The target is a DUF309 domain-containing protein.

Target sequence: MAEQLQFDLIAAHKFFSADNFDKTWEYIEKEDRSHDDNLNMLHASIASLWHWSQREDATPKNLSVGYWQVSRVFSLIGQPEIARMYGLLALKHAETLEPFYKGYAYESLARAEALANNRVVTKHYLEKAHEMVSRTANEEDRRLLSKDLETIR

Starting minibinder sequence: SRVDEAVERVKRLLEEYPFDDVLQFIRALGDEMDNDEYAELLLRLADELDEDELADFAIVYFEKTGDNHVVGFIIAVHKFSEENLERILRALS

The predicted pose of the binder on its target:
């Protein structure tokens, strides 16, 4: 079966994990997404994550960022319960990572809980995320995470 | 504030009494506090309690409120042994 294929599966997973991640970002940054835009955004985010999961060279950082992106997508399409599930996965894979990545996992959870109107939990996830901001050494990373946190209502 | 006063009172009791006695006081606070206040009490005390004590309070909190979102935060943020995680998850079921 594999001998009938005309492509390298390892290279394909490597390409599509990155390519679909970038495409998802383009959708996330788009204003006034149509229904079709939302579907394509969701499909690209899941495709990216799935291809990451097939790579032997995937790191906890890759998975944490991938789960974070899917969590953001589900928040954008109004599905806070699913966004929470992926935010928890992002946090799990960020446990040993630099504060910046742990902070973004908390950001995704705060965003999901805010969308669900869980005010006390939202406040506490935001506090954890701001704690990670203060522990992030790189100035531009602190600014980026802080800016995203400011958008959570 | 009411929650601030409760936190400080519980912290003082933890210095003087066995946790089983402090937990009974915490249960009584749950009868007088609304769920948001009680959630805040748990969340502020989470760093003051050891793993077993935190698991006990999380279970008491869920039994009183039925709120699994705050317990979810506790599990996500604080590390638990397999035994304590199993105790918490059993209470949620």
């Amino acid at each position: 079966m594999a001998e009938q294929l005309q492509f390298d599966l390892i290279a394909a997973h490597k390409f599509f994990s990155a390519d679909n991640f970038d495409k998802t970002w383009e959708y996330i940054e788009k204003e006034d997404r149509s229904h079709d835009d939302n579907l394509n955004m969701l499909h690209a985010s899941i495709a990216s994550l799935w291809h990451w999961s097939q790579r032997e060279d995937a790191t906890p950082k890759n998975l944490s960022v991938g789960y974070w992106q899917v969590s953001r997508v589900f928040s954008l399409i109004g599905q806070p319960e699913i966004a929470r599930m992926y935010g928890l996965l992002a946090l799990k894979h960020a446990e040993t990572l630099e504060p910046f990545y742990k902070g973004y996992a908390y950001e995704s959870l705060a965003r999901a809980e805010a969308l669900a109107n869980n005010r006390v939990v939202t406040k506490h996830y935001l506090e954890k995320a701001h704690e990670m901001v203060s522990r992030t050494a790189n100035e531009e990373d602190r600014r980026l995470l802080s800016k995203d946190l400011e958008t959570i209502r | 504030s009411r929650v601030d006063e409760a936190v400080e009172r519980v912290k003082r009791l933890l210095e003087e009494y066995p946790f089983d006695d402090v937990l009974q006081f915490i249960r009584a606070l749950g009868d007088e506090m609304d769920n948001d206040e009680y959630a805040e009490l748990l969340l502020r005390l989470a760093d003051e309690l050891d793993e077993d004590e935190l698991a006990d309070f999380a279970i008491v909190y869920f039994e009183k409120t039925g709120d699994n979102h705050v317990v979810g935060f506790i599990i996500a943020v604080h590390k638990f042994s397999e035994e304590n995680l199993e105790r918490i998850l059993r209470a949620l079921s």

All structures and binding outcomes here are computed predictions, not measurements.

What is the verdict on the binder mutations H69->Q, G72->K and K79->H: tighter, looser or the same predicted binding?

Result: Much looser. In the starting binder, H69 on helix 5 hydrogen-bonds to target R84 and rests against target N118, G72 grazes target Y125, and loop residue K79 forms a salt bridge with target E95. The variant cannot be placed reliably on the target. Weakening the charge pair or bringing lysine near target R84 could contribute, but neither is tested alone.

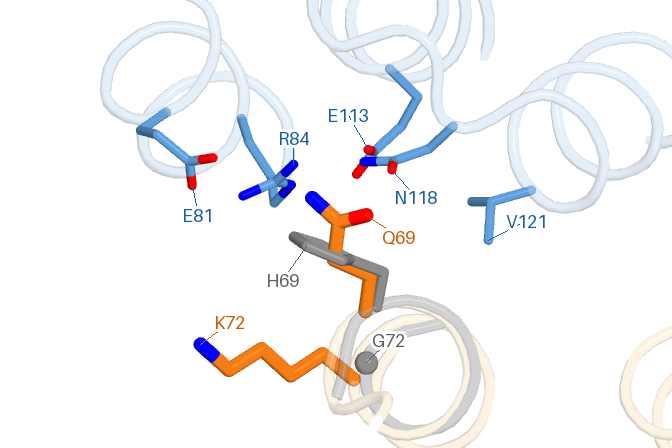
H69->Q and G72->K overlaid on the earlier pose, with old side chains gray, new ones orange and target residues, including R84 and N118, blue. In every panel, a dashed line is a polar contact in that particular model; the text goes by what most predictions agree on, which may be fewer bonds.

Where is the variant with E51->P, H69->S, G72->L and V77->N predicted to land relative to the best design so far?

Result: Above it, and all four mutations carry forward. On binder helix 5, N77 keeps valine's contact with target K128, and its amide adds a hydrogen bond to target Y106. The smaller S69 gives up the hydrogen bond to target R84, which L72 only brushes, while P51 on helix 4 has no stable partner. Binder A39 and E40 also settle against target V120. The added bond and packing may explain the gain, though no single mutation can be credited.

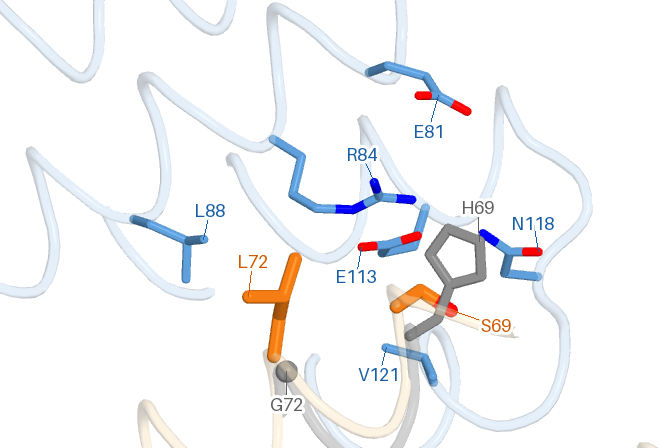
H69->S and G72->L, with target residues including R84, E113 and N118.

Are Y61->F, V70->P and L85->E a good or bad idea for predicted binding?

Result: A good idea; predicted affinity rises, and all three are kept. Binder P70 lies against target V121 as valine did, preserving a nonpolar contact, and neighbouring S69 gains a hydrogen bond to target E113. Proline may adjust the start of helix 5 to position that hydroxyl. Binder positions 61 and 85 have no lasting target contact, but could contribute indirectly.

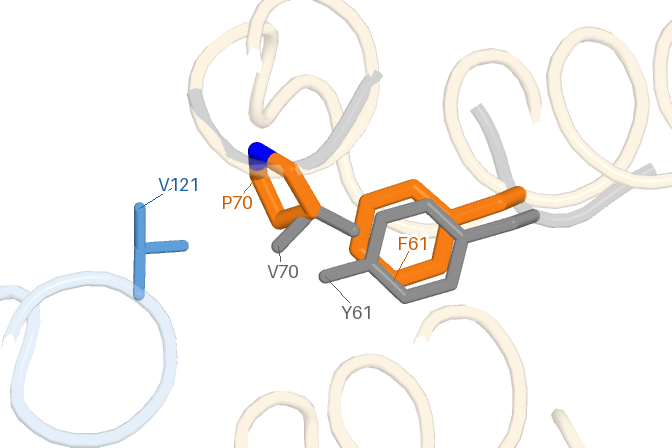
V70->P and Y61->F, with target V121.

Rate A39->Y, E40->G, F73->G and N77->M for predicted binding: helps, hurts or neutral?

Result: Hurts badly, and the binder changes pose. Its Y39, replacing an alanine against target V120, hydrogen-bonds to target R84 and E113, while M77 trades target Y106 and K128 for L88 and K92. The glycines remove E40's salt bridge to target K123 and F73's aromatic packing against target V121, H124, Y125 and K128. The new contacts apparently cannot make up for these losses.

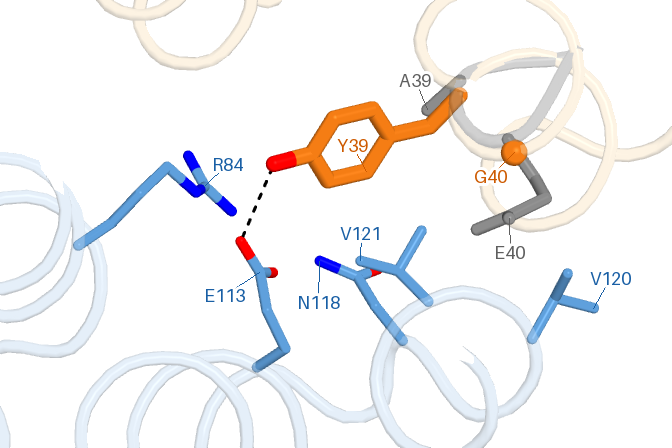
A39->Y and E40->G, with target R84, E113, N118, V120 and V121.

Is binding predicted to be tighter, looser or the same with E5->R, N68->D and I74->V?

Result: Much looser. Of these binder residues, only N68 reaches the target, brushing its R84. The variant sits differently, with none of the new side chains engaged. The contacts do not explain so large a loss.

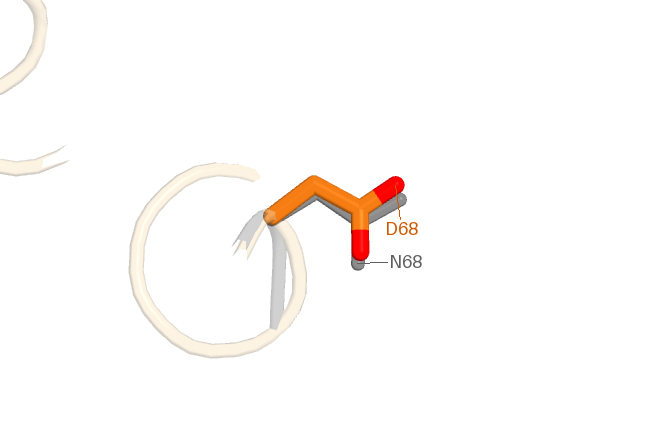
N68->D, with no target residue near enough to show.

Do L43->N, S69->I, L72->Q and N77->W put predicted binding above, below or on par with the best design so far?

Result: Far below. The pose changes, and the binder loses L43's packing against target V121 and H124, the hydrogen bonds from S69 and N77 to target E113 and Y106, and L72's light contacts. None of the replacements finds a steady partner. Making a nonpolar contact polar while enlarging small hydrogen-bonding residues probably suits this surface poorly.

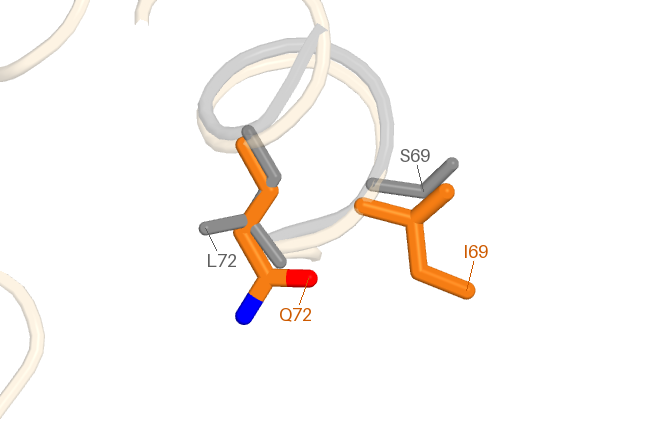
S69->I and L72->Q, with no target residue in range.

Would N68->T, P70->A and L72->D be a good or bad idea for modelled binding?

Result: Neither, really; predicted binding holds about steady, and the mutations are not kept. The binder adopts another pose, without P70's contact with target V121 or the glancing contacts of N68 and L72 around target R84. Why this costs so little is unclear from the contacts.

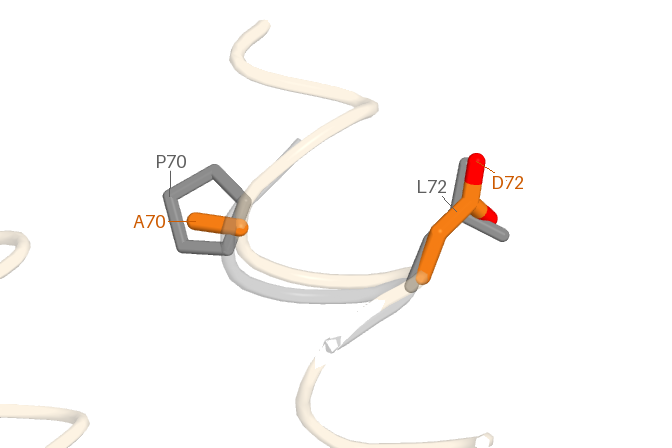
L72->D and P70->A, with no target residue close enough to draw.

Are Y38->F, F73->E and N77->S expected to help, hurt or be neutral?

Result: They hurt greatly in the prediction. Binder position 38 has no stable contact either way, but in the altered pose E73 and S77 lose the phenyl ring's packing and the hydrogen bond to target Y106. A charged carboxylate is probably a poor substitute for a ring lying against target V121, H124 and Y125.

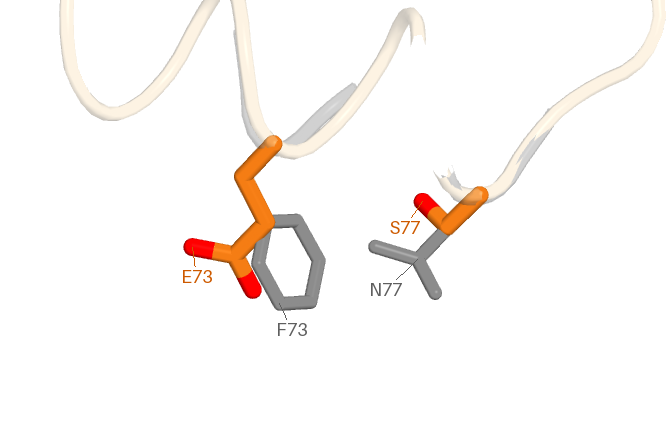
F73->E and N77->S, with no target residue in range.

What is the verdict on D36->E, E40->I and F73->D: tighter, looser or the same predicted binding?

Result: Far looser. In the best design so far, D36 and E40 on helix 3 rest against target V120, and E40 also pairs with target K123 and hydrogen-bonds to target H124. Isoleucine can make neither polar interaction, and aspartate lacks F73's broad nonpolar face. All three positions disengage in a new pose, plausibly because both contact helices are disrupted together.

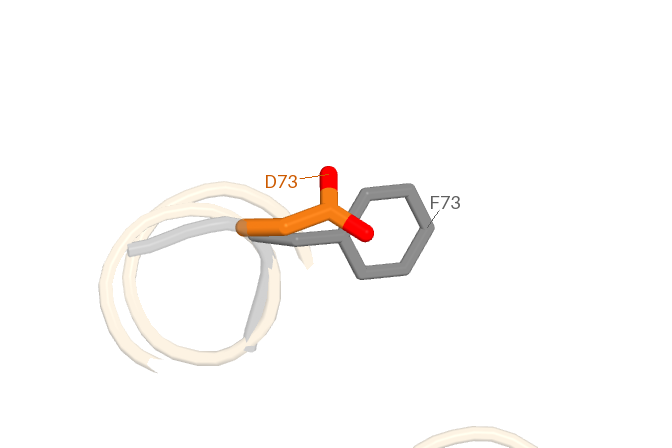
F73->D, with no target residue near enough to show.

Where should R2->E, Y38->F, N68->D and L92->M land in the predictions, relative to the best design so far?

Result: Below it. The binder shifts, and position 68 loses its faint contact with target R84; the other sites have no lasting contact before or after. N68->D has now appeared in two losing variants, but never alone, and the contacts offer little explanation.

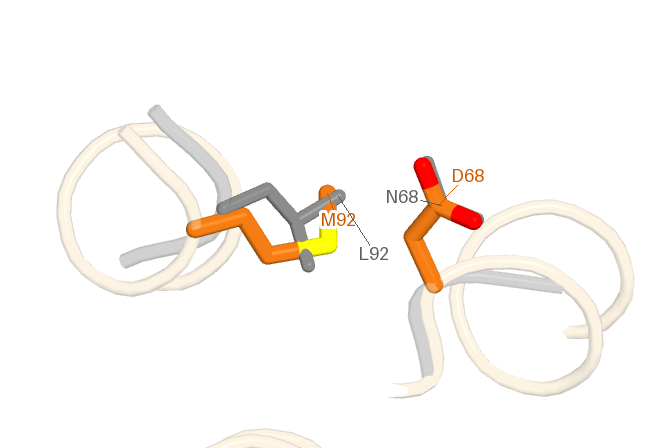
N68->D and L92->M, with no target residue in range.

Good idea or bad idea for predicted binding: L43->R, N68->Y and S69->Q?

Result: A bad idea; predicted binding drops. In a different pose, the binder lacks L43's packing against target V121 and H124, N68's light touch on target R84 and S69's hydrogen bond to target E113. Arginine may be too polar for the leucine's site, and glutamine, although able to hydrogen-bond, may be too long to stand in for serine.

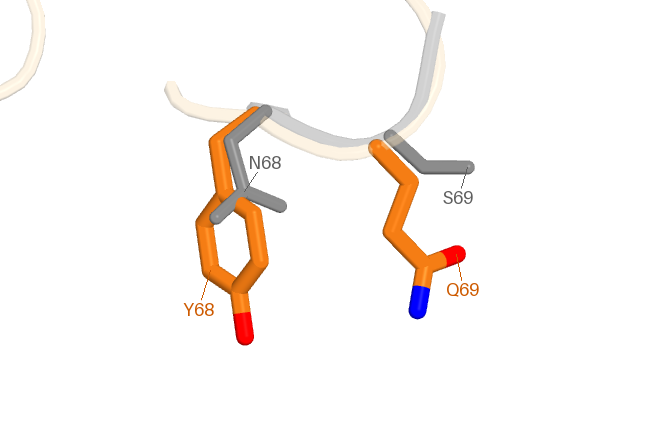
S69->Q and N68->Y, with no target residue close enough to draw.

Rate N68->E, F73->E and N77->S for computed binding: helps, hurts or neutral?

Result: Hurts severely. The binder moves, and all three positions lose touch with the target, including its Y106 and the patch around its Y125. An earlier variant sharing F73->E and N77->S fares similarly, which casts suspicion on that pair without separating its members.

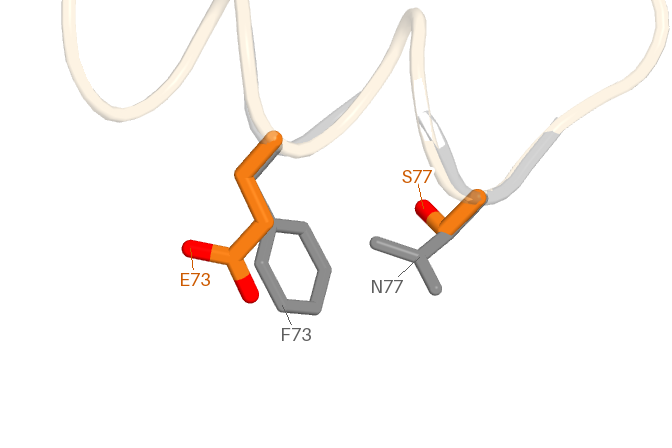
F73->E and N77->S, with no target residue near enough to show.

Do N68->D, S69->H, L72->F and F73->S make predicted binding tighter, looser or the same?

Result: Much looser. No dependable bound arrangement emerges, so the new contacts are unknown. The binder gives up both the hydroxyl that bonds to target E113 and the ring that covers target V121 and Y125. Adding phenylalanine next door, at position 72, does not rescue this combination.

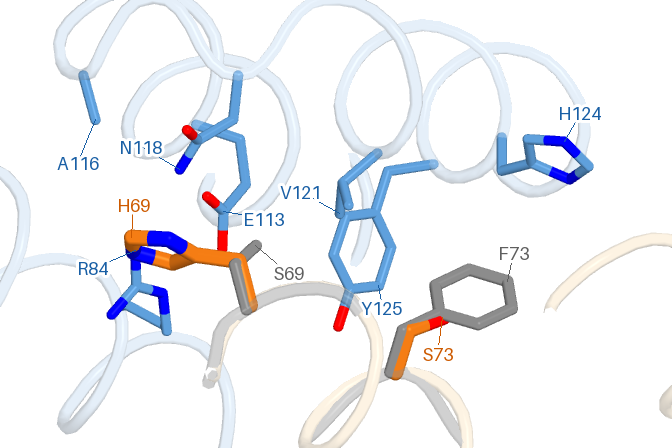
F73->S and S69->H overlaid on the earlier pose, with target residues including E113, V121, H124 and Y125.

Where is the variant with L43->S, S69->A and L72->I predicted to land against the best design so far?

Result: Far below it. On the binder, S43 offers little nonpolar surface to target V121 and H124, and A69 has no hydroxyl for target E113. The pose changes, and I72 retains none of leucine's light contacts. Alongside the larger replacements already tried, this suggests that both size and chemistry matter at positions 43 and 69.

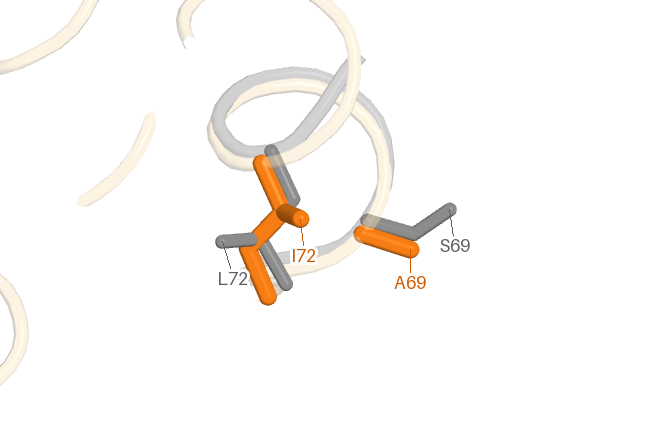
S69->A and L72->I, with no target residue in range.

Are P70->D, L72->H and F73->D a good or bad idea for modelled binding?

Result: A bad idea; modelled binding falls. Binder P70 and F73 both lie against target V121, while L72 skims target R84, L88 and Y125. Their replacements hold no contacts in the new pose. Burying aspartates against valine would mean stripping water from their charges, a likely reason for the loss.

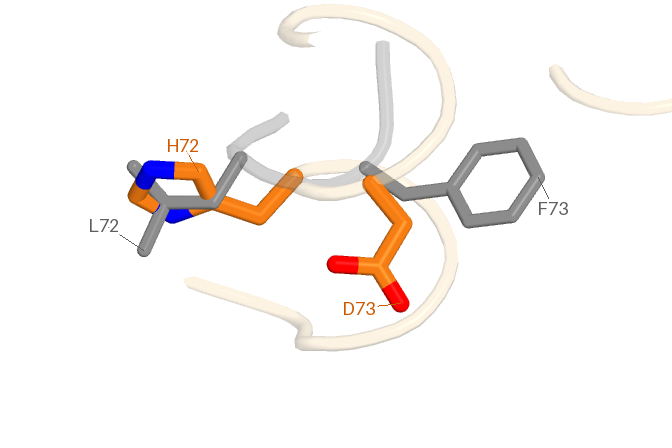
F73->D and L72->H, with no target residue close enough to draw.

Are E48->S, D67->Q and I75->L predicted to help, hurt or be neutral?

Result: They help predicted binding, and this becomes the best design so far. These binder positions, in helix 3, a loop and helix 5 respectively, have no steady target partner before or after, and binder N77 even loses its hydrogen bond to target Y106. The contacts do not explain the gain; reduced negative charge or altered internal packing might.

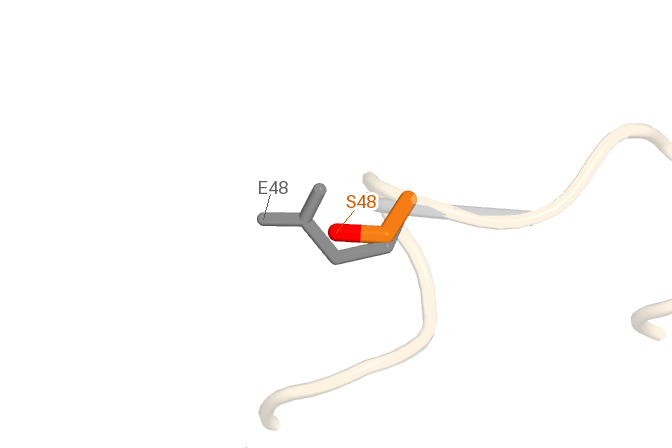
E48->S, with no target residue near enough to show.

What is the verdict on E40->R, P70->V and A76->L: tighter, looser or the same predicted binding?

Result: Far looser, with no trustworthy placement of the binder. Arginine reverses the charge that pairs with target K123, probably turning attraction into repulsion. Leucine might also crowd the spot where binder A76 grazes target L88, L91 and Y125. Valine at position 70 contacts target V121 in earlier designs, but its share here cannot be separated.

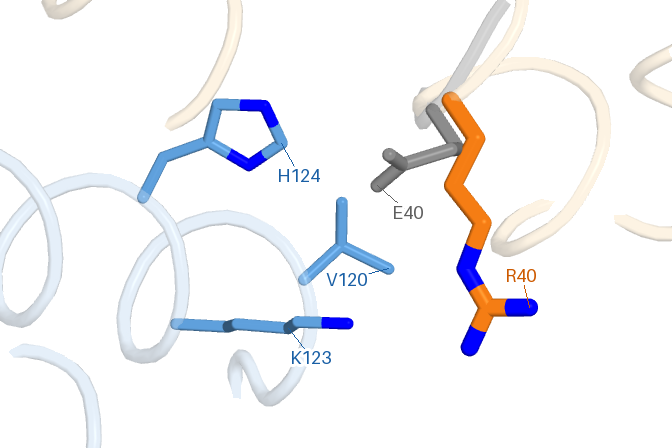
E40->R, with target V120, K123 and H124.

The best design overall carries E48->S, E51->P, Y61->F, D67->Q, H69->S, V70->P, G72->L, I75->L, V77->N and L85->E. It is predicted to bind far better than the starting design, with a confidently modelled interface.

Final sequence: SRVDEAVERVKRLLEEYPFDDVLQFIRALGDEMDNDEYAELLLRLADSLDPDELADFAIVFFEKTGQNSPVLFILANHKFSEENEERILRALS

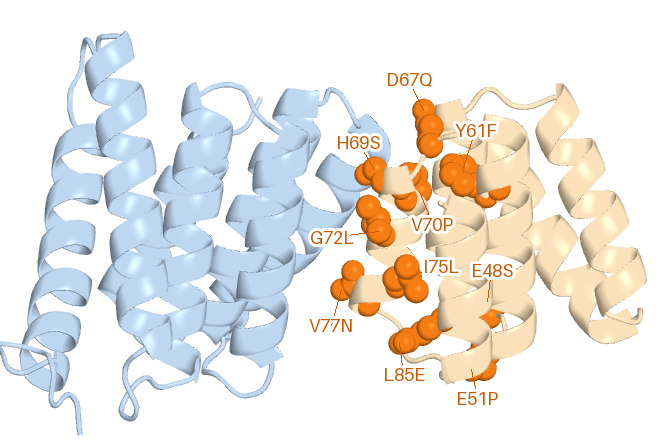
The final complex, with the target pale blue, the binder pale orange and side chains that differ from the start as orange spheres.

The predictions favor a binder that meets this target with helices 3 and 5. On helix 3, they favor glutamate at position 40 to pair with target K123 and hydrogen-bond to target H124, a nonpolar leucine at 43 against that same histidine, and D36 and A39 against target V120.

On helix 5, they favor an aromatic F73 spanning target V121, H124, Y125 and K128, and a small hydroxyl at 69 for target E113 and N118. Compact P70 meets target V121, although one variant without it holds level. Binder N77 rests against target K128, and its bond to target Y106 appears dispensable. Mutations outside the interface can also improve predicted binding.

Because mutations always come in groups, these preferences are inferences. Still, every variant replacing binder E40, L43 or F73 fares worse, so the predictions argue against removing or reversing the charge at 40, making 43 polar, or exchanging the ring at 73 for a small or acidic residue.